Designing a minibinder against the YniC protein

The surface our binder covers is mostly helical, with a little strand and loop, and it is rich in charge: acidic side chains, arginines and neighbouring histidines. It belongs to the 2-deoxyglucose-6-phosphate hydrolase YniC protein from Halobacteria.

The target sequence is: MTAVLCDMDGVIVSSEAHWKRHESEDIYPATVPDQTVPPEETTGMYYREIYDYLDDNYGAAISREEFLELFEAAGRQIYGEEAEIVAGVPELLRDVRADGNSVSLVTSSPHHWIDVVLDRFDLEDDFDAIVSAADVERGKPAADVYERAAERAGEDPSDCVAIEDSTNGASAAKAAGAFTIGFTGVHSDIDRSIPDVVAEDVEELRELLLEQL

Our 94-residue starting minibinder is: SLFGRVMQPSPEAREFYRRFRAALRSNGKIKFKSTEEDYELLREVGESLSPEDLAEAIAELKAARARAKSANNRRAIRYVIDAFEDVQIDKARR

A model of the two together, with the target as the first chain:
């Protein structure tokens, strides 16, 4: 049986456009006021690591605590209100599980945001395991979350299929050795050279995923 | 353990897990916050268990999750399972 390792943001829920808006309009201008930071540089990263990235590459004008407070406020709005379920994706994952494969959630979001999403959209029973960047040493693009997810599934990463919408996320899945499907059905800024294949909508995602199962 | 490597969890971790287990036994609503701090407390509990006791606890928690009536309780139980399985993996790597 194959383990499917599924990203949350931009795959399960339509959160990435909202994150990019909050980041470009509020969080990053407050953190790096003298330069424009393209949000795609950090897409898919664990938010606590984003501060270090910004400080290292640009120089942060606010403290880590202040940055985290801005990020937490945005997260409450996005996951509690603004984000919507990506139509067809939960049904696809349920079909994959019904066919005898495992499905794991592999996300840069901390557990309290995962819980909001699972509760709001009634998804608690749709995942065999959940791995957060909070649970590992290094977030995406490092392989750690995908390696842990494969271990939790009892599979070699090379027997796993990952679904990702971000360059950092796809890089993490590839680094772990998983076959990686890029999904652009919600957003289209992934570096298409990173995933093994790209699905542009849920029907194509279903076709490409089933070929690997 | 040869060096007493089975560490006692902190008072906070013991109290957190005791409250969780009491709620589980009463089949009542489990109040659970899912913070990074709570996850680390659960990892402390898992680290304090022998590999055999940890495996047994995970099996018992999975059975309890299968019986749980509400998504809230299944989520709380899953969170404990997740932390314990991560500890199990980490112990096996040592």
């Amino acid at each position: 049986m194959t383990a499917v390792l599924c990203d949350m943001d931009g795959v399960i829920v339509s959160s990435e456009a909202h994150w990019k808006r909050h980041e470009s309009e509020d969080i990053y201008p407050a953190t790096v006021p003298d330069q424009t930071v393209p949000p795609e540089e950090t897409t898919g990263m664990y938010y606590r690591e984003i501060y270090d990235y910004l400080d290292d590459n640009y120089g942060a004008a606010i403290s880590r605590e202040e940055f985290l407070e801005l990020f937490e406020a945005a997260g409450r709005q996005i996951y509690g209100e603004e984000a919507e379920i990506v139509a067809g994706v939960p049904e696809l994952l349920r079909d994959v599980r019904a066919d005898g494969n495992s499905v794991s959630l592999v996300t840069s979001s901390p557990h309290h945001w995962i819980d909001v999403v699972l509760d709001r959209f009634d998804l608690e029973d749709d995942f065999d395991a959940i791995v957060s960047a909070a649970d590992v040493e290094r977030g995406k693009p490092a392989a750690d979350v995908y390696e842990r997810a494969a271990e939790r599934a009892g599979e070699d990463p090379s027997d796993c299929v990952a679904i990702e919408d971000s360059t950092n996320g796809a890089s993490a899945a590839k680094a772990a050795g998983a076959f990686t499907i890029g999904f652009t059905g919600v957003h289209s800024d992934i570096d298409r050279s990173i995933p093994d294949v790209v699905a542009e909508d849920v029907e194509e995602l279903r076709e490409l995923l089933l070929e690997q199962l | 353990s040869l060096f007493g490597r089975v560490m006692q969890p902190s008072p906070e971790a013991r109290e957190f897990y005791r409250r969780f287990r009491a709620a589980l036994r009463s089949n009542g609503k489990i109040k659970f916050k899912s913070t990074e701090e709570d996850y680390e407390l659960l990892r402390e509990v898992g680290e304090s268990l022998s590999p055999e006791d940890l495996a047994e606890a995970i099996a018992e928690l999975k059975a309890a999750r299968a019986r749980a009536k509400s998504a809230n309780n299944r989520r709380a139980i899953r969170y404990v399972i997740d932390a314990f399985e991560d500890v199990q993996i980490d112990k096996a790597r040592r």

The binder meets this surface mainly through helix 4, with help from helices 2 and 3 and a loop. All structures, and the direction of every change in binding, are computed predictions that no measurement has confirmed. Each mutant is made from the best design so far, the parent, and compared with it.

What happens if we make the substitution E36M in binder helix 2? The modelled interface deteriorates. The glutamate forms a hydrogen bond with target Y46 and a salt bridge with R48, and rests against A134. Methionine keeps only the A134 contact, so the loss of polar pairing is the likely cost.

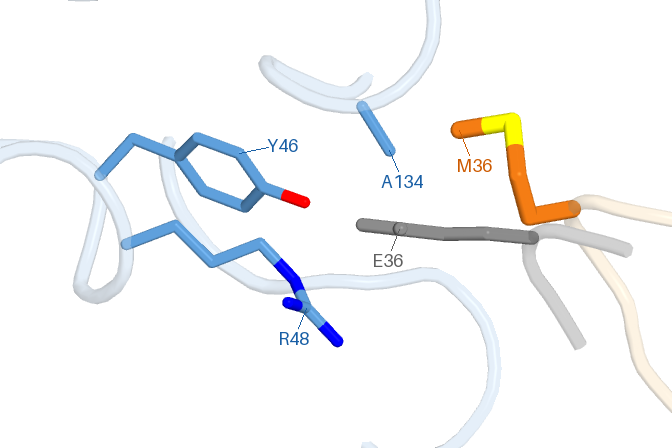
E36M is shown with the old side chain in gray, the new one in orange, and target Y46, R48 and A134 in blue. Throughout, dashed lines are the polar contacts of just the one model drawn; a bond that most other predictions lack is treated as absent in the text.

How about Y79S, in helix 4? The modelled interface improves, and this mutant becomes the parent. The tyrosine lies against target H111, whereas serine has no steady partner. Elsewhere, binder Y39 leaves target D135 to hydrogen-bond with H111, and binder S34 gains contact with target H112. Binder R43 trades an uncomfortable closeness to target R148 for a salt bridge with D135. Removing the ring seems to let other residues settle more favorably.

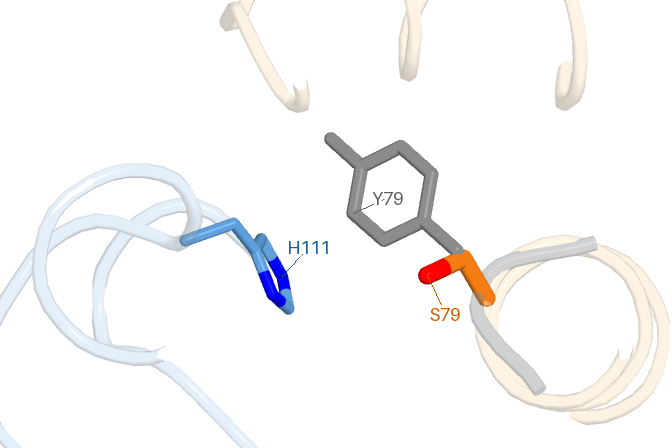
Y79S is shown beside target H111.

What do you expect from E36Q with Y39D, both in helix 2? The modelled interface deteriorates sharply. In the parent, E36 pairs with target Y46 and R48, and the Y39 ring meets target H111. The mutant cannot be placed reliably, so its contacts are unknown. The lost charge, the lost ring or the new acid could each contribute.

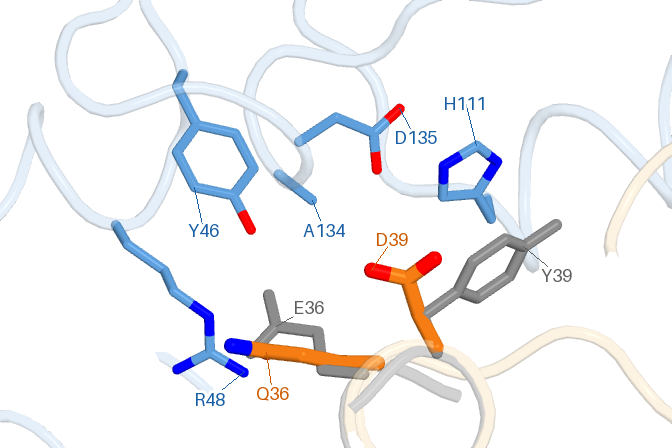
E36Q and Y39D are laid onto the parent's pose, with target Y46, R48, H111, A134 and D135.

Suppose we combine K33E, in the loop, with Y39S? The result is a large deterioration of the modelled interface. Binder K33 only grazes target H112, while binder Y39 leans on target H111 and hydrogen-bonds to it. Neither replacement holds a steady contact. Position 39 has more to lose, although the charge reversal at 33 may also matter.

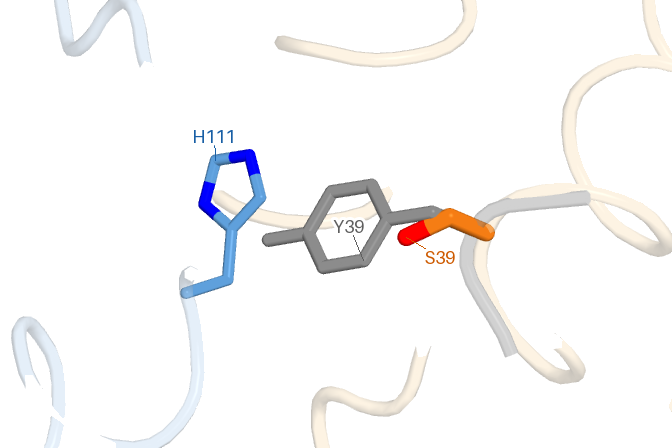
Y39S is shown next to target H111.

What does S79F do in helix 4? It makes the modelled interface deteriorate. Phenylalanine lies against target H111, as the original tyrosine does. Binder Y39 loses its hydrogen bond to that histidine, and binder R43 leaves target D135 for the like charge of R148. Both rings produce much the same arrangement, which suggests that bulk at 79 displaces more useful interactions.

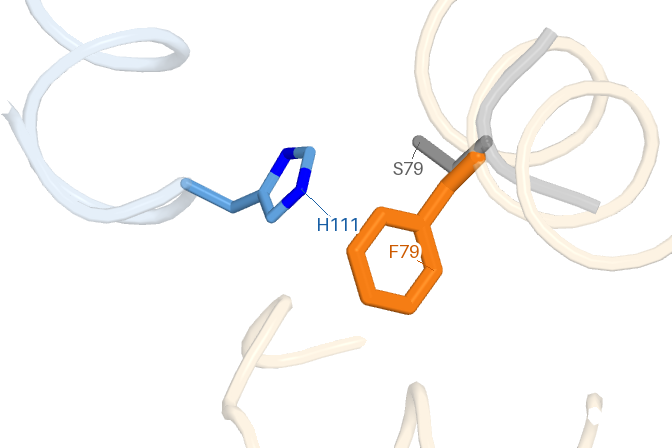
S79F is shown with target H111.

Where do R78E and R93T, both in helix 4, take us? The modelled interface deteriorates greatly, leaving no dependable pose. The parent's R78 forms a salt bridge with target E124 and rests on I130, and its R93 pairs with target E151. Glutamate at 78 would face another acid, a plausible source of repulsion, but we cannot separate the two substitutions here.

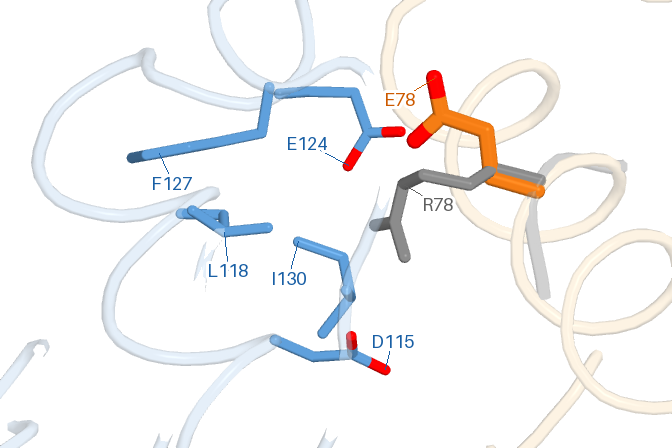
R78E is overlaid on the parent's pose among target D115, L118, E124, F127 and I130.

And K33L in the loop, together with E85Y in helix 4? Again the modelled interface deteriorates severely. Binder K33 has only a glancing contact with target H112, but binder E85 lies along target R152 and pairs with its charge. The mutant's placement is uncertain. Tyrosine may fit poorly beside that arginine, though the leucine could share the blame.

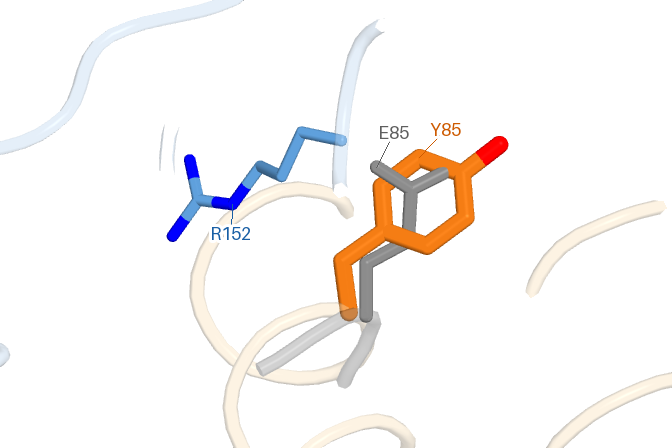
E85Y is shown beside target R152.

How does helix 4 respond to A71L with R78I? The modelled interface deteriorates by a wide margin, and no reliable pose emerges. In the parent, A71 just brushes target E124, the acid that binder R78 pairs with. Isoleucine could in principle meet target I130, but it cannot supply a salt bridge. The larger leucine might also crowd the site.

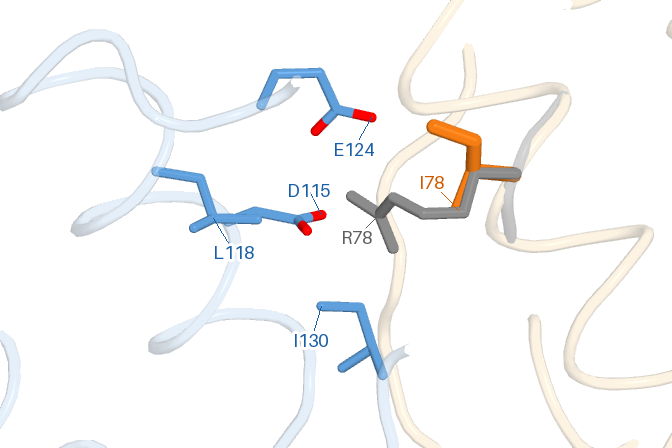
R78I is placed on the parent's pose, with target D115, L118, E124 and I130.

What about E36V on its own, in helix 2? The deterioration of the modelled interface is large. Valine gives up the hydrogen bond to target Y46 and the salt bridge to R48, which it now scarcely reaches. Together with the methionine result, this suggests that a hydrophobic side chain is a poor substitute for the acid here.

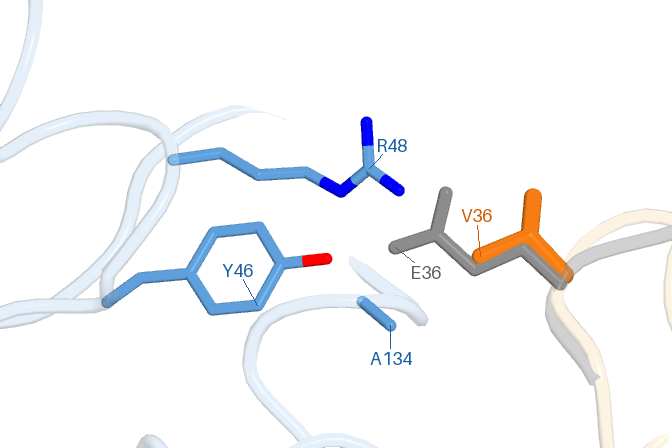
E36V is shown with target Y46, R48 and A134.

What would you guess for E85K with R93S, along helix 4? The modelled interface is essentially unchanged, and we keep the parent. Lysine loses the salt bridge to target R152 and only skims it, while serine loses the one to target E151. The contacts do not explain why this costs so little, but these particular bridges appear dispensable.

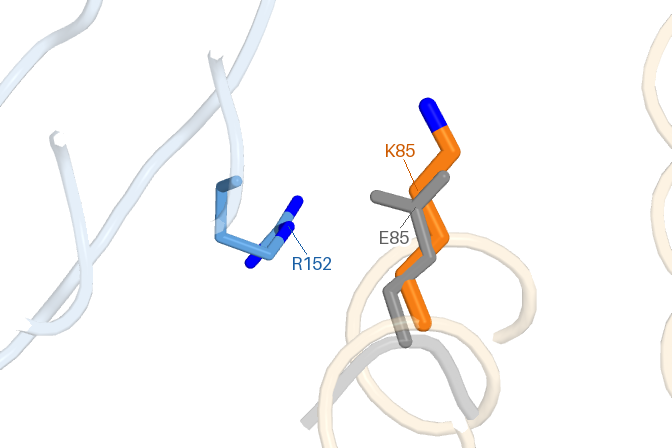
E85K is shown near target R152.

What follows from R75W and D82E, in the same helix? The modelled interface deteriorates steeply. Binder R75 lies across target D115 and E124, with a backbone hydrogen bond to the latter, and binder D82 forms a salt bridge with target R152. Without a trustworthy pose for the mutant, we can only suspect that the bulky tryptophan, the longer acid or both spoil the fit.

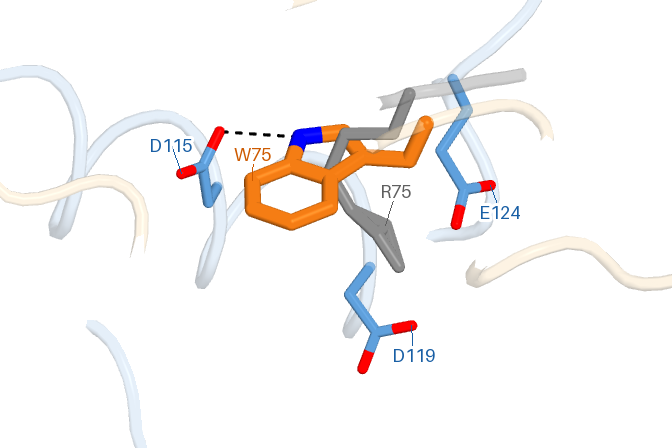
R75W is shown with target D115, D119 and E124.

Now take Y39F in helix 2 with E85A in helix 4: which way does it go? The modelled interface improves, and both substitutions are carried forward. Phenylalanine stays against target H111 without the hydrogen bond, and alanine still touches target R152 without the salt bridge. Perhaps those polar groups do not repay the cost of shedding water, but the contacts alone neither explain the gain nor assign it to one substitution.

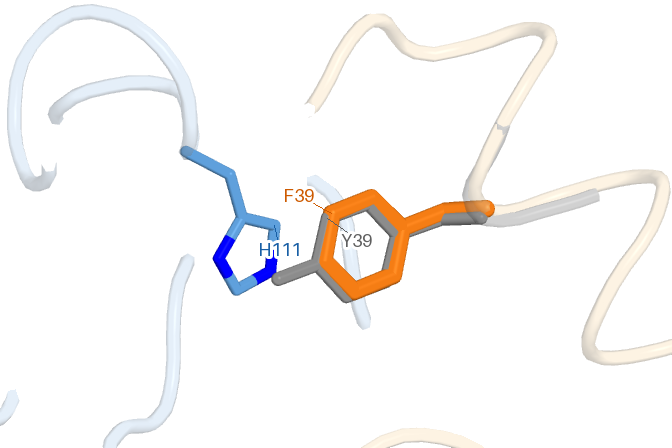
Y39F is shown beside target H111.

What comes of E36D in helix 2 with R93K in helix 4? We get an improvement in the modelled interface, and a new parent. Aspartate keeps the salt bridge to target R48, though it loses the close packing there and the hydrogen bond to Y46. Lysine, like arginine, pairs with target E151 while sitting near the positive R148. Charge therefore seems more important at 36 than the hydrogen bond, although either substitution could account for the gain.

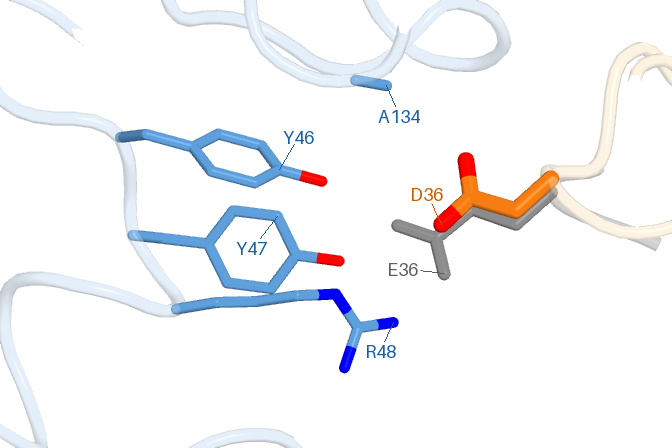
E36D is shown among target Y46, Y47, R48 and A134.

How do R14K in helix 1 and S34V in the loop fare? The modelled interface deteriorates. Neither side chain at 14 steadily touches the target. Binder S34 rests on target H111 and hydrogen-bonds to D115, whereas valine merely brushes that acid. Binder D36 also abandons target R48 for the backbone of H111 and H112. These shifts make the lost hydroxyl the likelier cause.

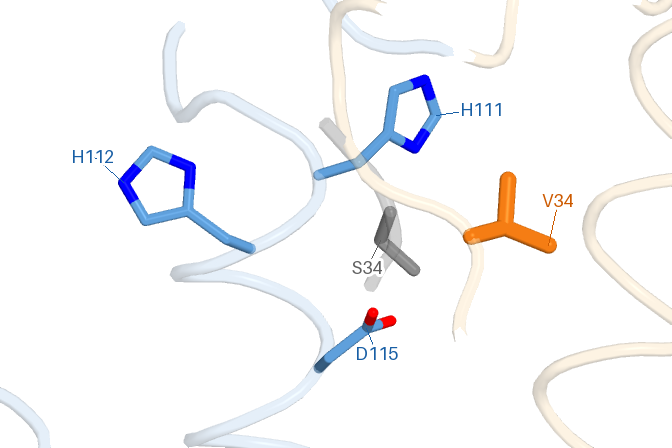
S34V is shown with target H111, H112 and D115.

What if F39H in helix 2 accompanies D90Q in helix 4? This pair makes the modelled interface deteriorate. Histidine still lies against target H111, while glutamine exchanges a salt bridge with target R148 for a hydrogen bond to E151. Binder S34 and D82 gain backbone hydrogen bonds, but S34 slips off target H111 and binder A85 off target R152. The lost charge pair or the more polar ring could be responsible.

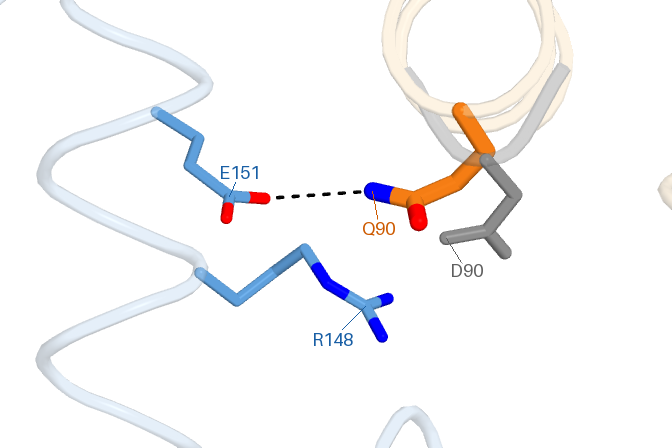
D90Q is shown with target R148 and E151.

And R78Q with D86N, both in helix 4? Here the modelled interface deteriorates drastically, and the binder cannot be positioned with confidence. The parent's R78 pairs with target D115 and E124, and its D86 with target R148 and R152. Amides can hydrogen-bond but carry no charge. That loss probably outweighs any relief of the repulsion between binder D86 and target D135.

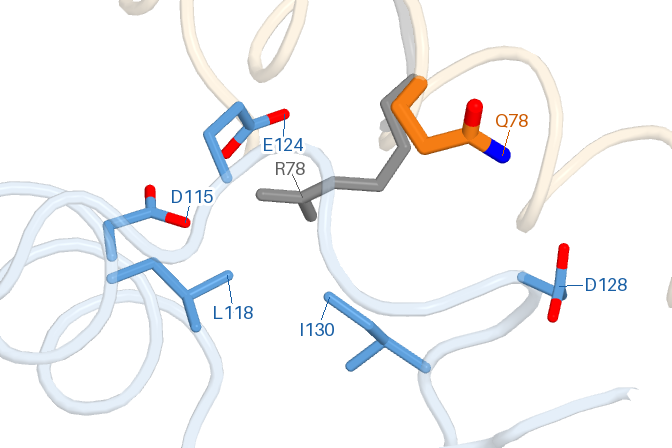
R78Q is superimposed on the parent's pose, with target D115, L118, E124, D128 and I130.

What do the loop neighbours K33E and S34V do together? The modelled interface deteriorates. Position 33 loses its faint touch on target H112, and valine loses the serine's contact with target H111 and its hydrogen bond to D115. Once more, binder D36 moves from target R48 to the histidines' backbone. Seeing this in both S34V mutants suggests that the serine helps position helix 2, although S34V is never tested alone.

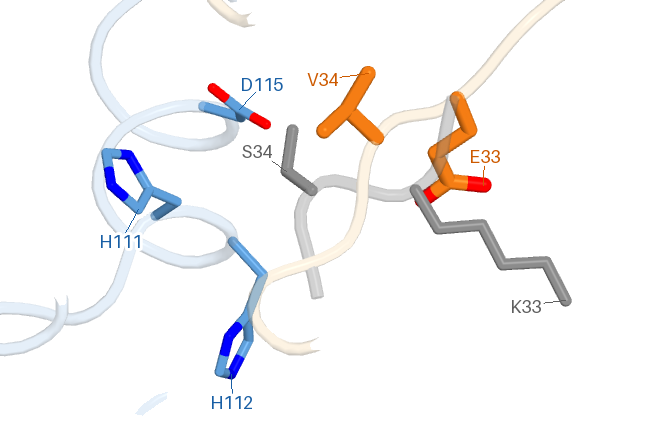
S34V and K33E are shown with target H111, H112 and D115.

How does R74H with K93R turn out, in helix 4? We see the modelled interface deteriorate. Histidine replaces a salt bridge to target D125 with a hydrogen bond, while arginine at 93 keeps the lysine's relations with target E151 and R148. Losing the charge at 74 is a plausible cause, but K93R also undoes part of an earlier successful pair.

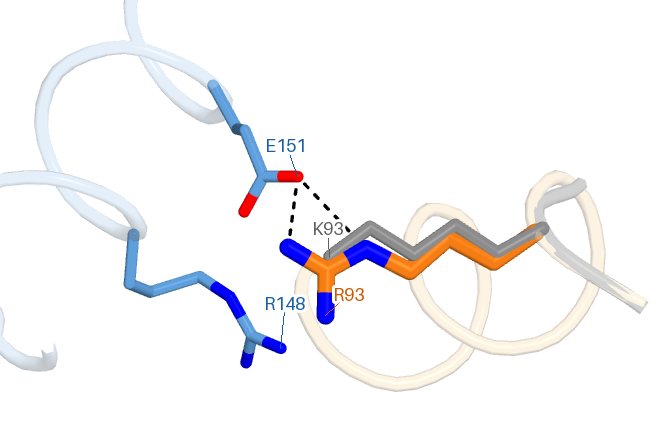
K93R is shown beside target R148 and E151.

The best design overall carries E36D, Y39F, Y79S, E85A and R93K. Its modelled interface is confidently predicted and greatly improved over the start.

Its sequence is: SLFGRVMQPSPEAREFYRRFRAALRSNGKIKFKSTDEDFELLREVGESLSPEDLAEAIAELKAARARAKSANNRRAIRSVIDAFADVQIDKAKR

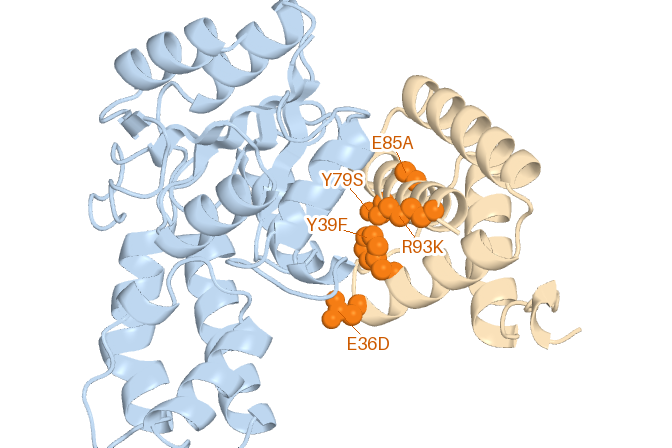
The whole final complex is shown with the target in pale blue, the binder in pale orange, and the side chains that differ from the start as orange spheres.

So what does this target want from a binder? The predictions favor matched charges along helix 4. Binder R74, R75 and R78, with R65 from helix 3, cover the acidic patch of target D115, E124 and D125. Further along, binder D82, D86 and D90 answer target R148 and R152, while binder I89 rests on target E151 and R152. Every mutant lacking R78 fares far worse, although each carries a second substitution. Binder positions 85 and 93 can do without their salt bridges, and the best design has alanine and lysine there.

Around helix 2 and the loop, the predictions favor an acid at 36 for target R48, a phenyl ring at 39 against target H111, and serine at 34 for target D115. A small side chain at 79 appears to let binder R43 pair with target D135. They argue against an aromatic ring at 79 and a hydrophobic residue at 36. More tentatively, since the evidence comes from paired substitutions, they also discourage valine at 34, a small polar residue at 39, a bulky ring at 75 or 85, and removing the charge at 74, 78, 86 or 90.